User: The target is a Peptidase A2 domain-containing protein from bacteria.

Target sequence: MREVECGFRSFPKTLVLIGPTTQVQIGFDSNYNPTVRPNIPEQKYNALIDTGASDSCIDSGVAESLNLPAIDNRPVSGAHGSQYVNVYMAQIYIPALDYCINGAFSGVHLHAGGQVHSVLLGRSFLKNFKMHYDGTTGFVHLSTDK

Starting minibinder sequence: QERELAIIESALRLAQINLADNEERKRRARAAGELTGDRLRRFNRVHDEKTDLIPDILERLRETRAAQ

Computed backbone of the complex, before any changes:
Amino acid sequence: MREVECGFRSFPKTLVLIGPTTQVQIGFDSNYNPTVRPNIPEQKYNALIDTGASDSCIDSGVAESLNLPAIDNRPVSGAHGSQYVNVYMAQIYIPALDYCINGAFSGVHLHAGGQVHSVLLGRSFLKNFKMHYDGTTGFVHLSTDK
Amino acid sequence: QERELAIIESALRLAQINLADNEERKRRARAAGELTGDRLRRFNRVHDEKTDLIPDILERLRETRAAQ
């Protein structure tokens, strides 16, 4: 069983302000094998647990600064219409879960839009987890048997 | 508690950067005539919502530091 607290029990108002958050590493290991940890930079980034997003994404500035391979360019929809973003190959590693997501991620302009997270972890990630969200205490928990 | 502090501190650094970048983008877009009318109103609304986060995050960090 893998599990992580991603809430703010010591600072519960923070849960409202920035949402449930876990720290992740981001990179691209061209030799990545799911039986071992990816060889990617150790720098940690805040990742939002985002039930409102279908798919996970990475901030476009972070994706560029890490030189992630851009493999496509696709439209993404927003409240202000659609715009085109690059799609990057990457590993997103969640140390607290010892869990790696390997795949393609849209490089969304998160920081330019005022977001204080560098990654959104969407429902395609969450489908593998049980989530407990207690807004009365600031406790948020993810768990999986996989 | 150390995990929460690390997350809050990282968010604070980004919030401060985002605020400065948003003000500069607003200034350039207005000077170029690209941000007027409804676009300016939407920009200001989103910007104000994000800038409200920064004082709250700063206050949380200060309270946490003072408790140590």

All structures and binding effects here are computed, not measured.

The first step changes the binder's glutamine 1 to alanine and lysine 50 to histidine. Gln1 rests on target Phe11, and Lys50 on target Gly114. How does this affect binding?

Reply: The variant probably underperforms the start by a wide margin. It has no reliable predicted placement on the target, so contacts cannot show which replacement is responsible. The start remains the parent sequence, the best design so far.

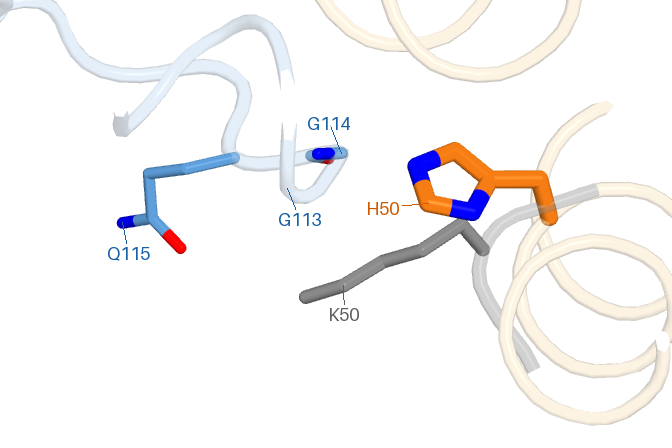
Lysine 50 to histidine, overlaid on the earlier pose near target Gly113, Gly114 and Gln115, with the old side chain gray, the new one orange and target residues blue. Each close-up shows one of several predicted models, with close polar atoms joined by dashes; the text follows the consensus of the predictions, so the two can differ.

User: Leu14 touches target His111 and Val116, and Arg60 lies near the like-charged target Lys13. Is changing leucine 14 to methionine and arginine 60 to lysine likely to gain or lose affinity?

Reply: Likely neither; predicted affinity holds. Met14 touches the same pair, and Lys60 meets Lys13 with the charge mismatch intact. Both replacements largely preserve the chemistry, which may explain the tie. Neither is kept.

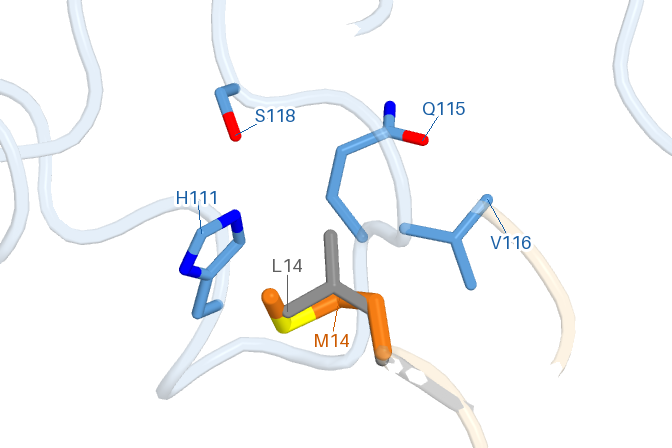
Leucine 14 to methionine, beside target His111 and Val116.

User: Ile57 only grazes target Ile18. Changing isoleucine 57 to leucine leaves binding about equal: true or false?

Reply: False; the variant is predicted to bind far better. From the binder's second helix, Leu57 settles against both Leu17 and Ile18 on a target helix. Leucine branches farther from the backbone than isoleucine, which probably fits this hydrophobic patch better. Binder Ile8 also reaches Ile18, and Lys50 gains a hydrogen bond to the backbone of target Gly114. This becomes the parent sequence.

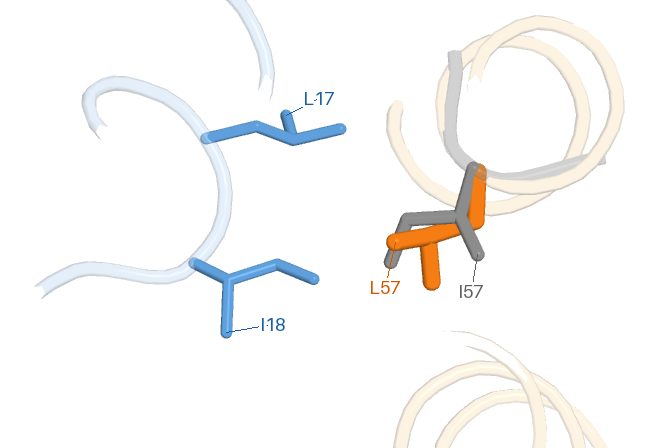
Isoleucine 57 to leucine, beside target Leu17 and Ile18.

User: Arg3, early in the first helix, hydrogen-bonds to the target backbone at Glu5, Gly7 and Thr21 and touches Cys6. Would arginine 3 to serine be an upgrade?

Reply: No, a predicted downgrade. Ser3 makes no lasting contact with the target, probably because it is too short to reach the backbone groups that arginine bridges. Arg3 stays.

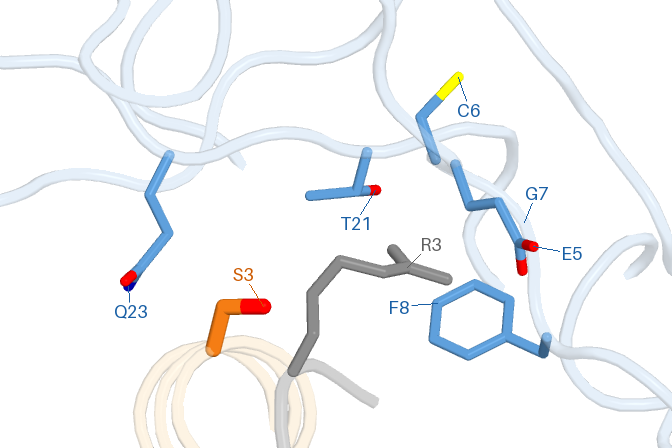
Arginine 3 to serine, with target Glu5, Cys6, Gly7 and Thr21.

User: Ala11, in the binder's first helix, sits against target Val116. Would you expect alanine 11 to phenylalanine to loosen the hold?

Reply: Yes, the modelled hold loosens greatly. The ring touches target Ile18, Thr21, Asn46, Val116 and His117, but binder Ile7 loses its backbone hydrogen bond to Asn46, Ile8 leaves Ile18, and Arg3 loses its bond to target Glu5. The added bulk seems to crowd its neighbors out of place, so Ala11 is retained.

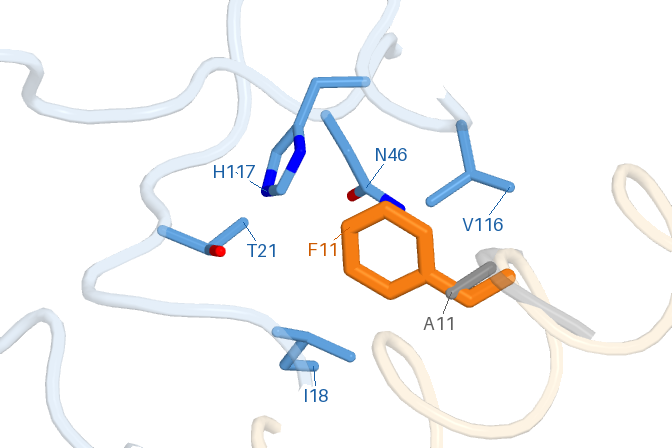
Alanine 11 to phenylalanine, among target Ile18, Thr21, Asn46, Val116 and His117.

User: Back at Arg3, with its bonds to the target backbone, does arginine 3 to isoleucine weaken the interaction?

Reply: Yes, it is predicted to weaken it severely, and no dependable bound arrangement emerges. Isoleucine's side chain cannot donate hydrogen bonds. Taken with serine, this suggests that the position needs both reach and donor groups. The parent sequence stands.

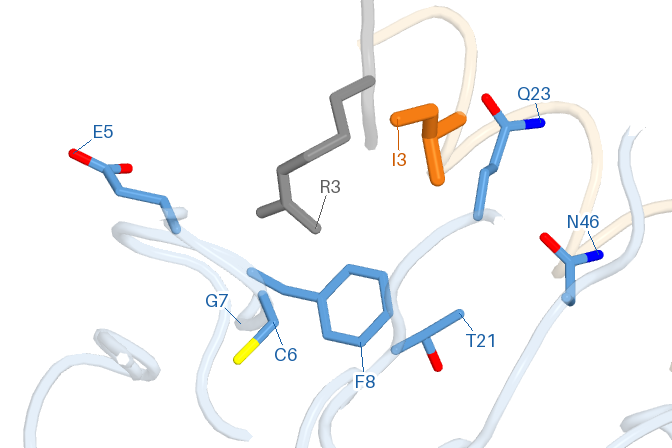
Arginine 3 to isoleucine, with target Glu5, Cys6, Gly7 and Thr21.

User: Glu4 lies against Phe8 in a target loop, hydrogen-bonding to the backbone of Arg9 and Ser10 and to the Ser10 side chain. How does glutamate 4 to tyrosine compare with the parent sequence?

Reply: It probably underperforms it and is dropped. Tyr4 keeps the Phe8 and Arg9 contacts but loses Ser10, while binder Arg3 lets go of target Cys6 and Thr21. A bulky, neutral ring may suit this loop less well than a carboxylate, which can accept several hydrogen bonds.

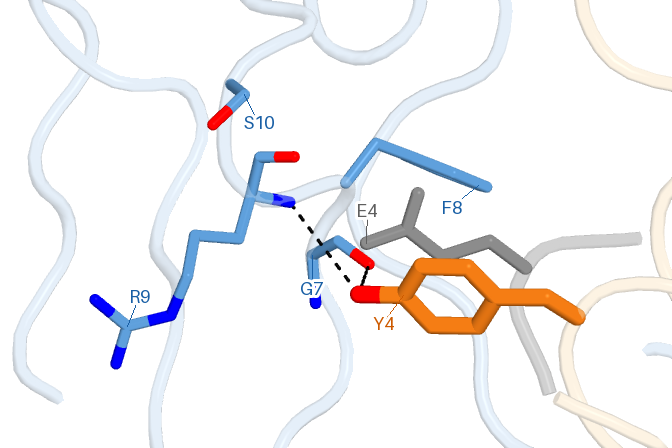
Glutamate 4 to tyrosine, beside target Phe8, Arg9 and Ser10.

User: Leu14, midway along the first helix, leans on target His111 and Val116. Is leucine 14 to arginine likely to gain or lose affinity?

Reply: It is predicted to gain affinity. Arg14 keeps both contacts and adds a hydrogen bond to His111, although binder Glu4 loses its bonds to target Ser10. Arginine's long stem probably stands in for leucine while its polar tip supplies the extra bond. This becomes the parent sequence.

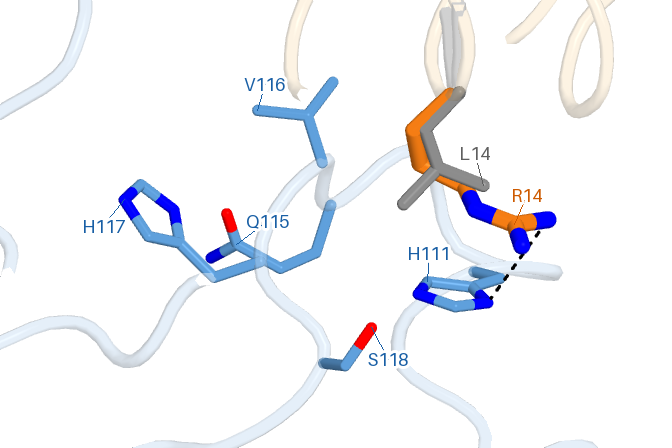
Leucine 14 to arginine, beside target His111 and Val116.

User: Asn18 touches target His111 and hydrogen-bonds to the Gln115 backbone, while Arg60 now rests on target Thr14. Changing asparagine 18 to alanine and arginine 60 to alanine leaves binding about equal: true or false?

Reply: True, as predicted binding is about the same. Ala18 loses touch with the target, Ala60 contacts target Phe11 and Thr14, and binder Glu4 regains its bonds to target Ser10. Asn18 may be dispensable, or losses and gains may cancel. Neither replacement is kept.

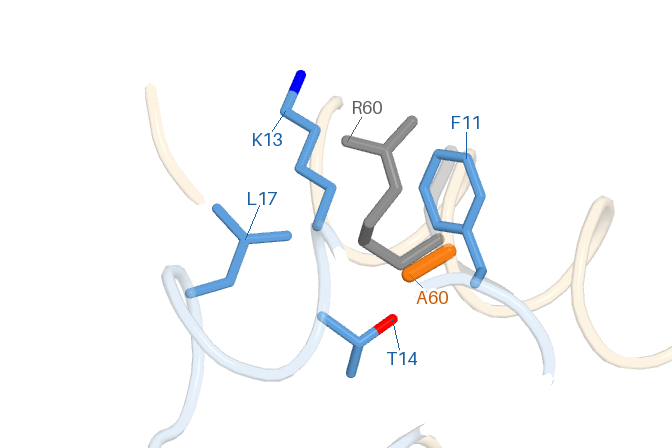
Arginine 60 to alanine, near target Phe11, Lys13 and Thr14.

User: Gln1 now has no stable target contact, and Arg60 still touches target Thr14. Suppose the step is glutamine 1 to serine with arginine 60 to leucine. Is that an upgrade?

Reply: Yes, a predicted upgrade, and both enter the parent sequence. Ser1 just brushes target Ser10, while Leu60 lies against target Lys13 and Thr14. Binder Glu63 forms a salt bridge with Lys13, and Glu4 recovers its Ser10 bonds. An uncharged, hydrophobic neighbor may suit Lys13 better than arginine does, but this step cannot separate the two replacements.

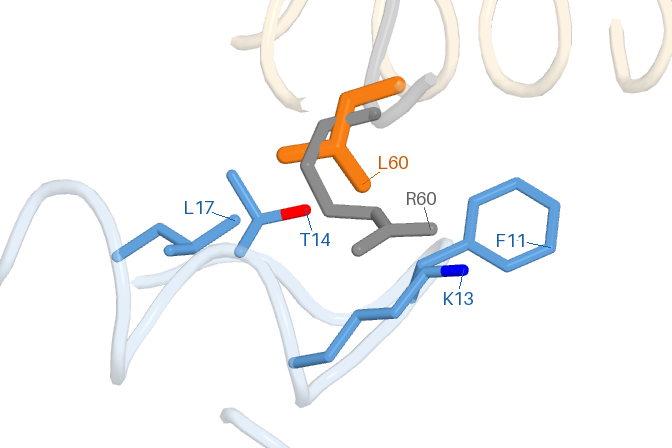
Arginine 60 to leucine, near target Phe11, Lys13 and Thr14.

User: Glu4 again engages target Phe8, Arg9 and Ser10. Would you expect glutamate 4 to glycine to loosen the hold?

Reply: Yes, the computed hold loosens sharply. Gly4 scarcely reaches Phe8, the hydrogen bonds from this position vanish, and the binder shifts on the target. Removing the side chain probably removes an anchor, and glycine may also destabilize the helix. Glu4 stays.

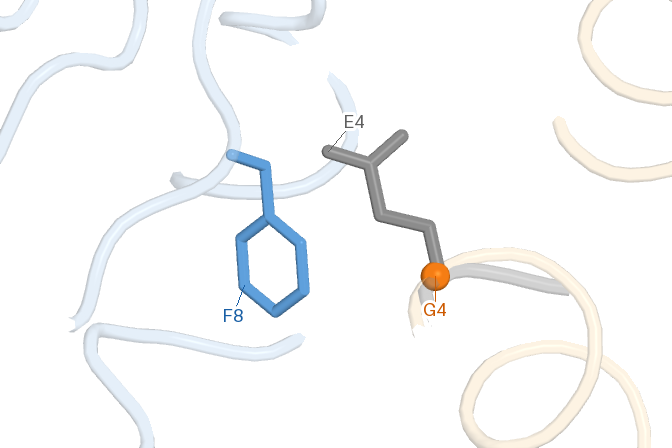
Glutamate 4 to glycine near target Phe8, with the old binder overlaid on the new pose.

User: Glu63, late in the second helix, touches target Phe11 and pairs with Lys13. Does glutamate 63 to arginine weaken the interaction?

Reply: No, the predicted interaction is essentially unaffected. Arg63 still touches Phe11, although the salt bridge and binder Leu60's contact with Lys13 both disappear. Neither therefore seems to contribute much. The parent sequence is unchanged.

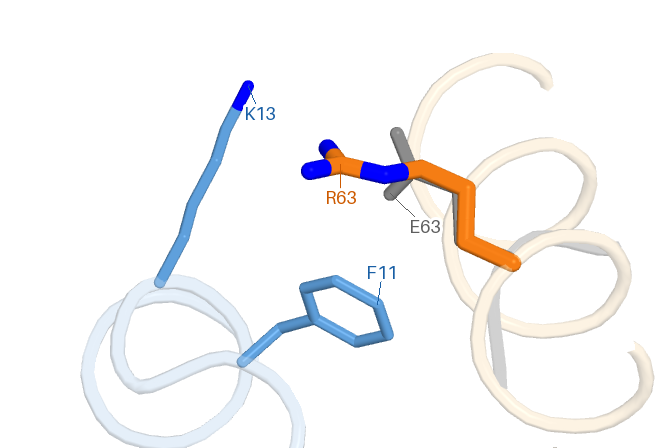
Glutamate 63 to arginine, beside target Phe11 and Lys13.

User: Arg25, farther along the first helix, rests on target Ala112. Evaluate arginine 25 to methionine.

Reply: It probably matches the parent sequence and is not adopted. Met25 has no persistent target contact, which suggests that this edge of the interface adds little.

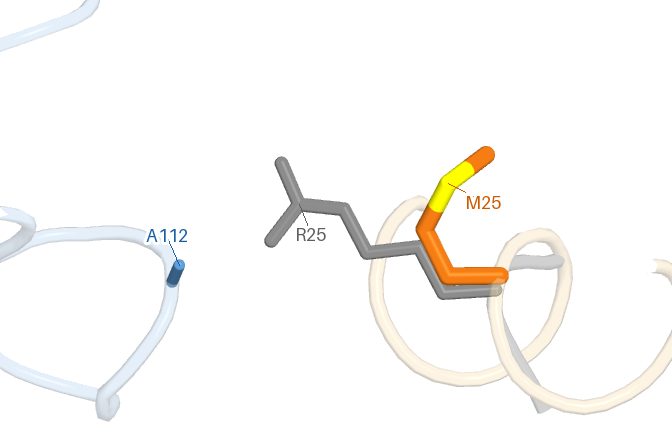
Arginine 25 to methionine, near target Ala112.

User: Arg14 hydrogen-bonds to target His111 and touches Val116, while binder Val46 meets target Gly113. Is arginine 14 to glutamine with valine 46 to phenylalanine likely to gain or lose affinity?

Reply: Likely neither; affinity is expected to hold. Gln14 keeps the same contacts, including the hydrogen bond, and Phe46 spreads across target Gly113 and Gly114. Hydrogen bonding may matter more than charge at position 14, though Phe46 could be masking a loss. Neither is carried forward.

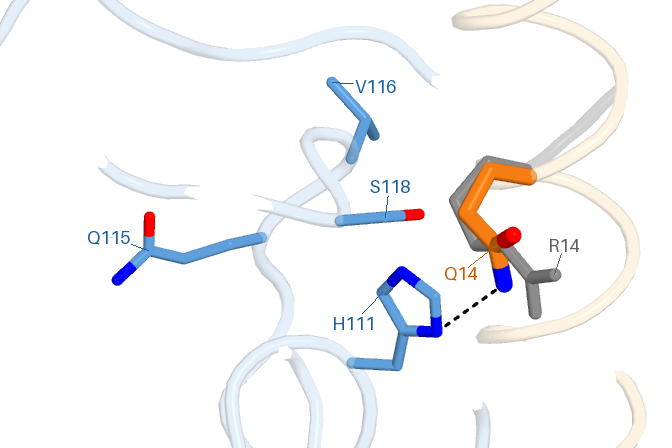
Arginine 14 to glutamine, beside target His111 and Val116.

User: Binder Arg13, in the first helix, has no regular partner on the target. Arginine 13 to glutamate leaves binding about equal: true or false?

Reply: True, the two are predicted to bind about equally. Glu13 also stays clear of the target, which probably explains why reversing the charge is tolerated. The parent sequence stands.

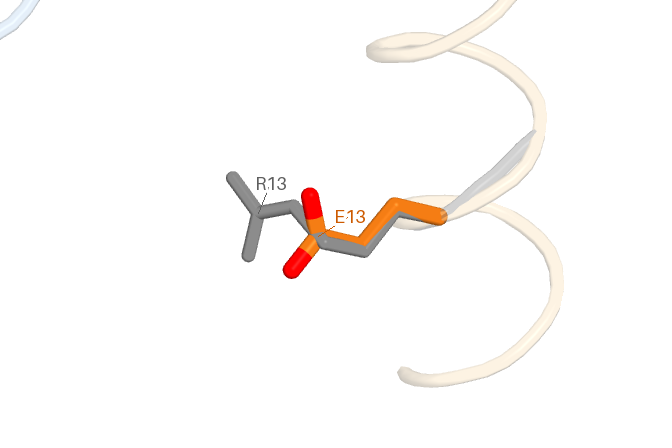
Arginine 13 to glutamate, with no target residue close enough to draw.

User: Glu4 still holds the target loop at Phe8, Arg9 and Ser10. Would glutamate 4 to tyrosine be an upgrade in the present parent sequence?

Reply: No, it is again a predicted downgrade. Tyr4 touches target Phe8 and Phe11 and bonds to the Arg9 backbone, but not to Ser10. The extra aromatic contact apparently cannot make up for the carboxylate, so Glu4 remains.

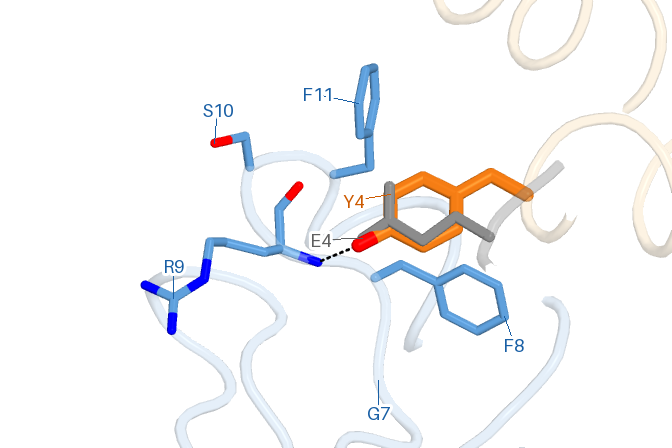
Glutamate 4 to tyrosine, with target Phe8, Arg9, Ser10 and Phe11.

User: Arg14 bonds to target His111 and touches Val116, and Glu63 contacts target Phe11 and Lys13. Does arginine 14 to leucine with glutamate 63 to phenylalanine weaken the interaction?

Reply: Yes, the modelled interaction is far weaker, and both are dropped. Leu14 keeps its neighbors but lacks the His111 hydrogen bond, and Phe63 keeps Phe11 but lacks the salt bridge. The earlier comparison of leucine with arginine suggests that position 14 accounts for part of the loss. The share due to Phe63 is unknown.

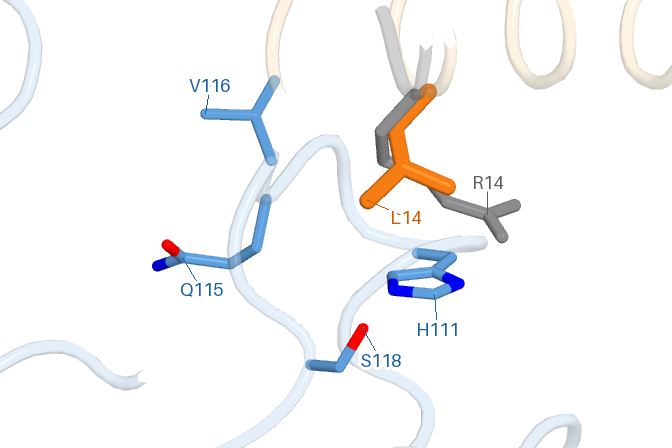
Arginine 14 to leucine, beside target His111 and Val116.

User: Which design is best overall?

Reply: The best combines glutamine 1 to serine, leucine 14 to arginine, isoleucine 57 to leucine and arginine 60 to leucine, and is predicted to bind far better than the start.

Its sequence is: SERELAIIESALRRAQINLADNEERKRRARAAGELTGDRLRRFNRVHDEKTDLIPDLLELLRETRAAQ

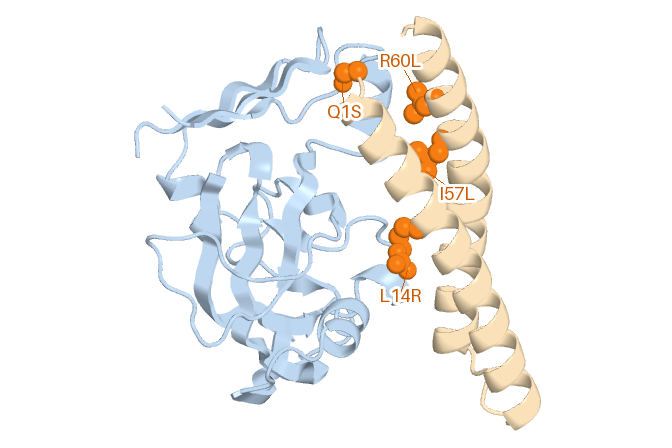
The final complex, with the target pale blue, the binder pale orange and side chains that differ from the start as orange spheres.

User: What does this target want from a binder?

Reply: The predictions favor two polar anchors early in the first helix: Arg3, reaching the target backbone at Gly7 and Thr21, and Glu4, bonding to the target loop at Arg9 and Ser10. They also favor a small residue at binder position 11 and, at 14, a long polar side chain that can lie on target Val116 while hydrogen-bonding to His111. On the second helix, they favor leucine at 57 against target Ile18. Leucine at 60 may help, though its gain appears only together with Ser1.

Binder positions 13 and 25 tolerate the replacements tried, as does 63 with arginine. The predictions argue against serine or isoleucine at 3, glycine or tyrosine at 4, and a bulky ring at 11, even though that ring touches more of the target. They also disfavor the pairings of Ala1 with His50 and Leu14 with Phe63.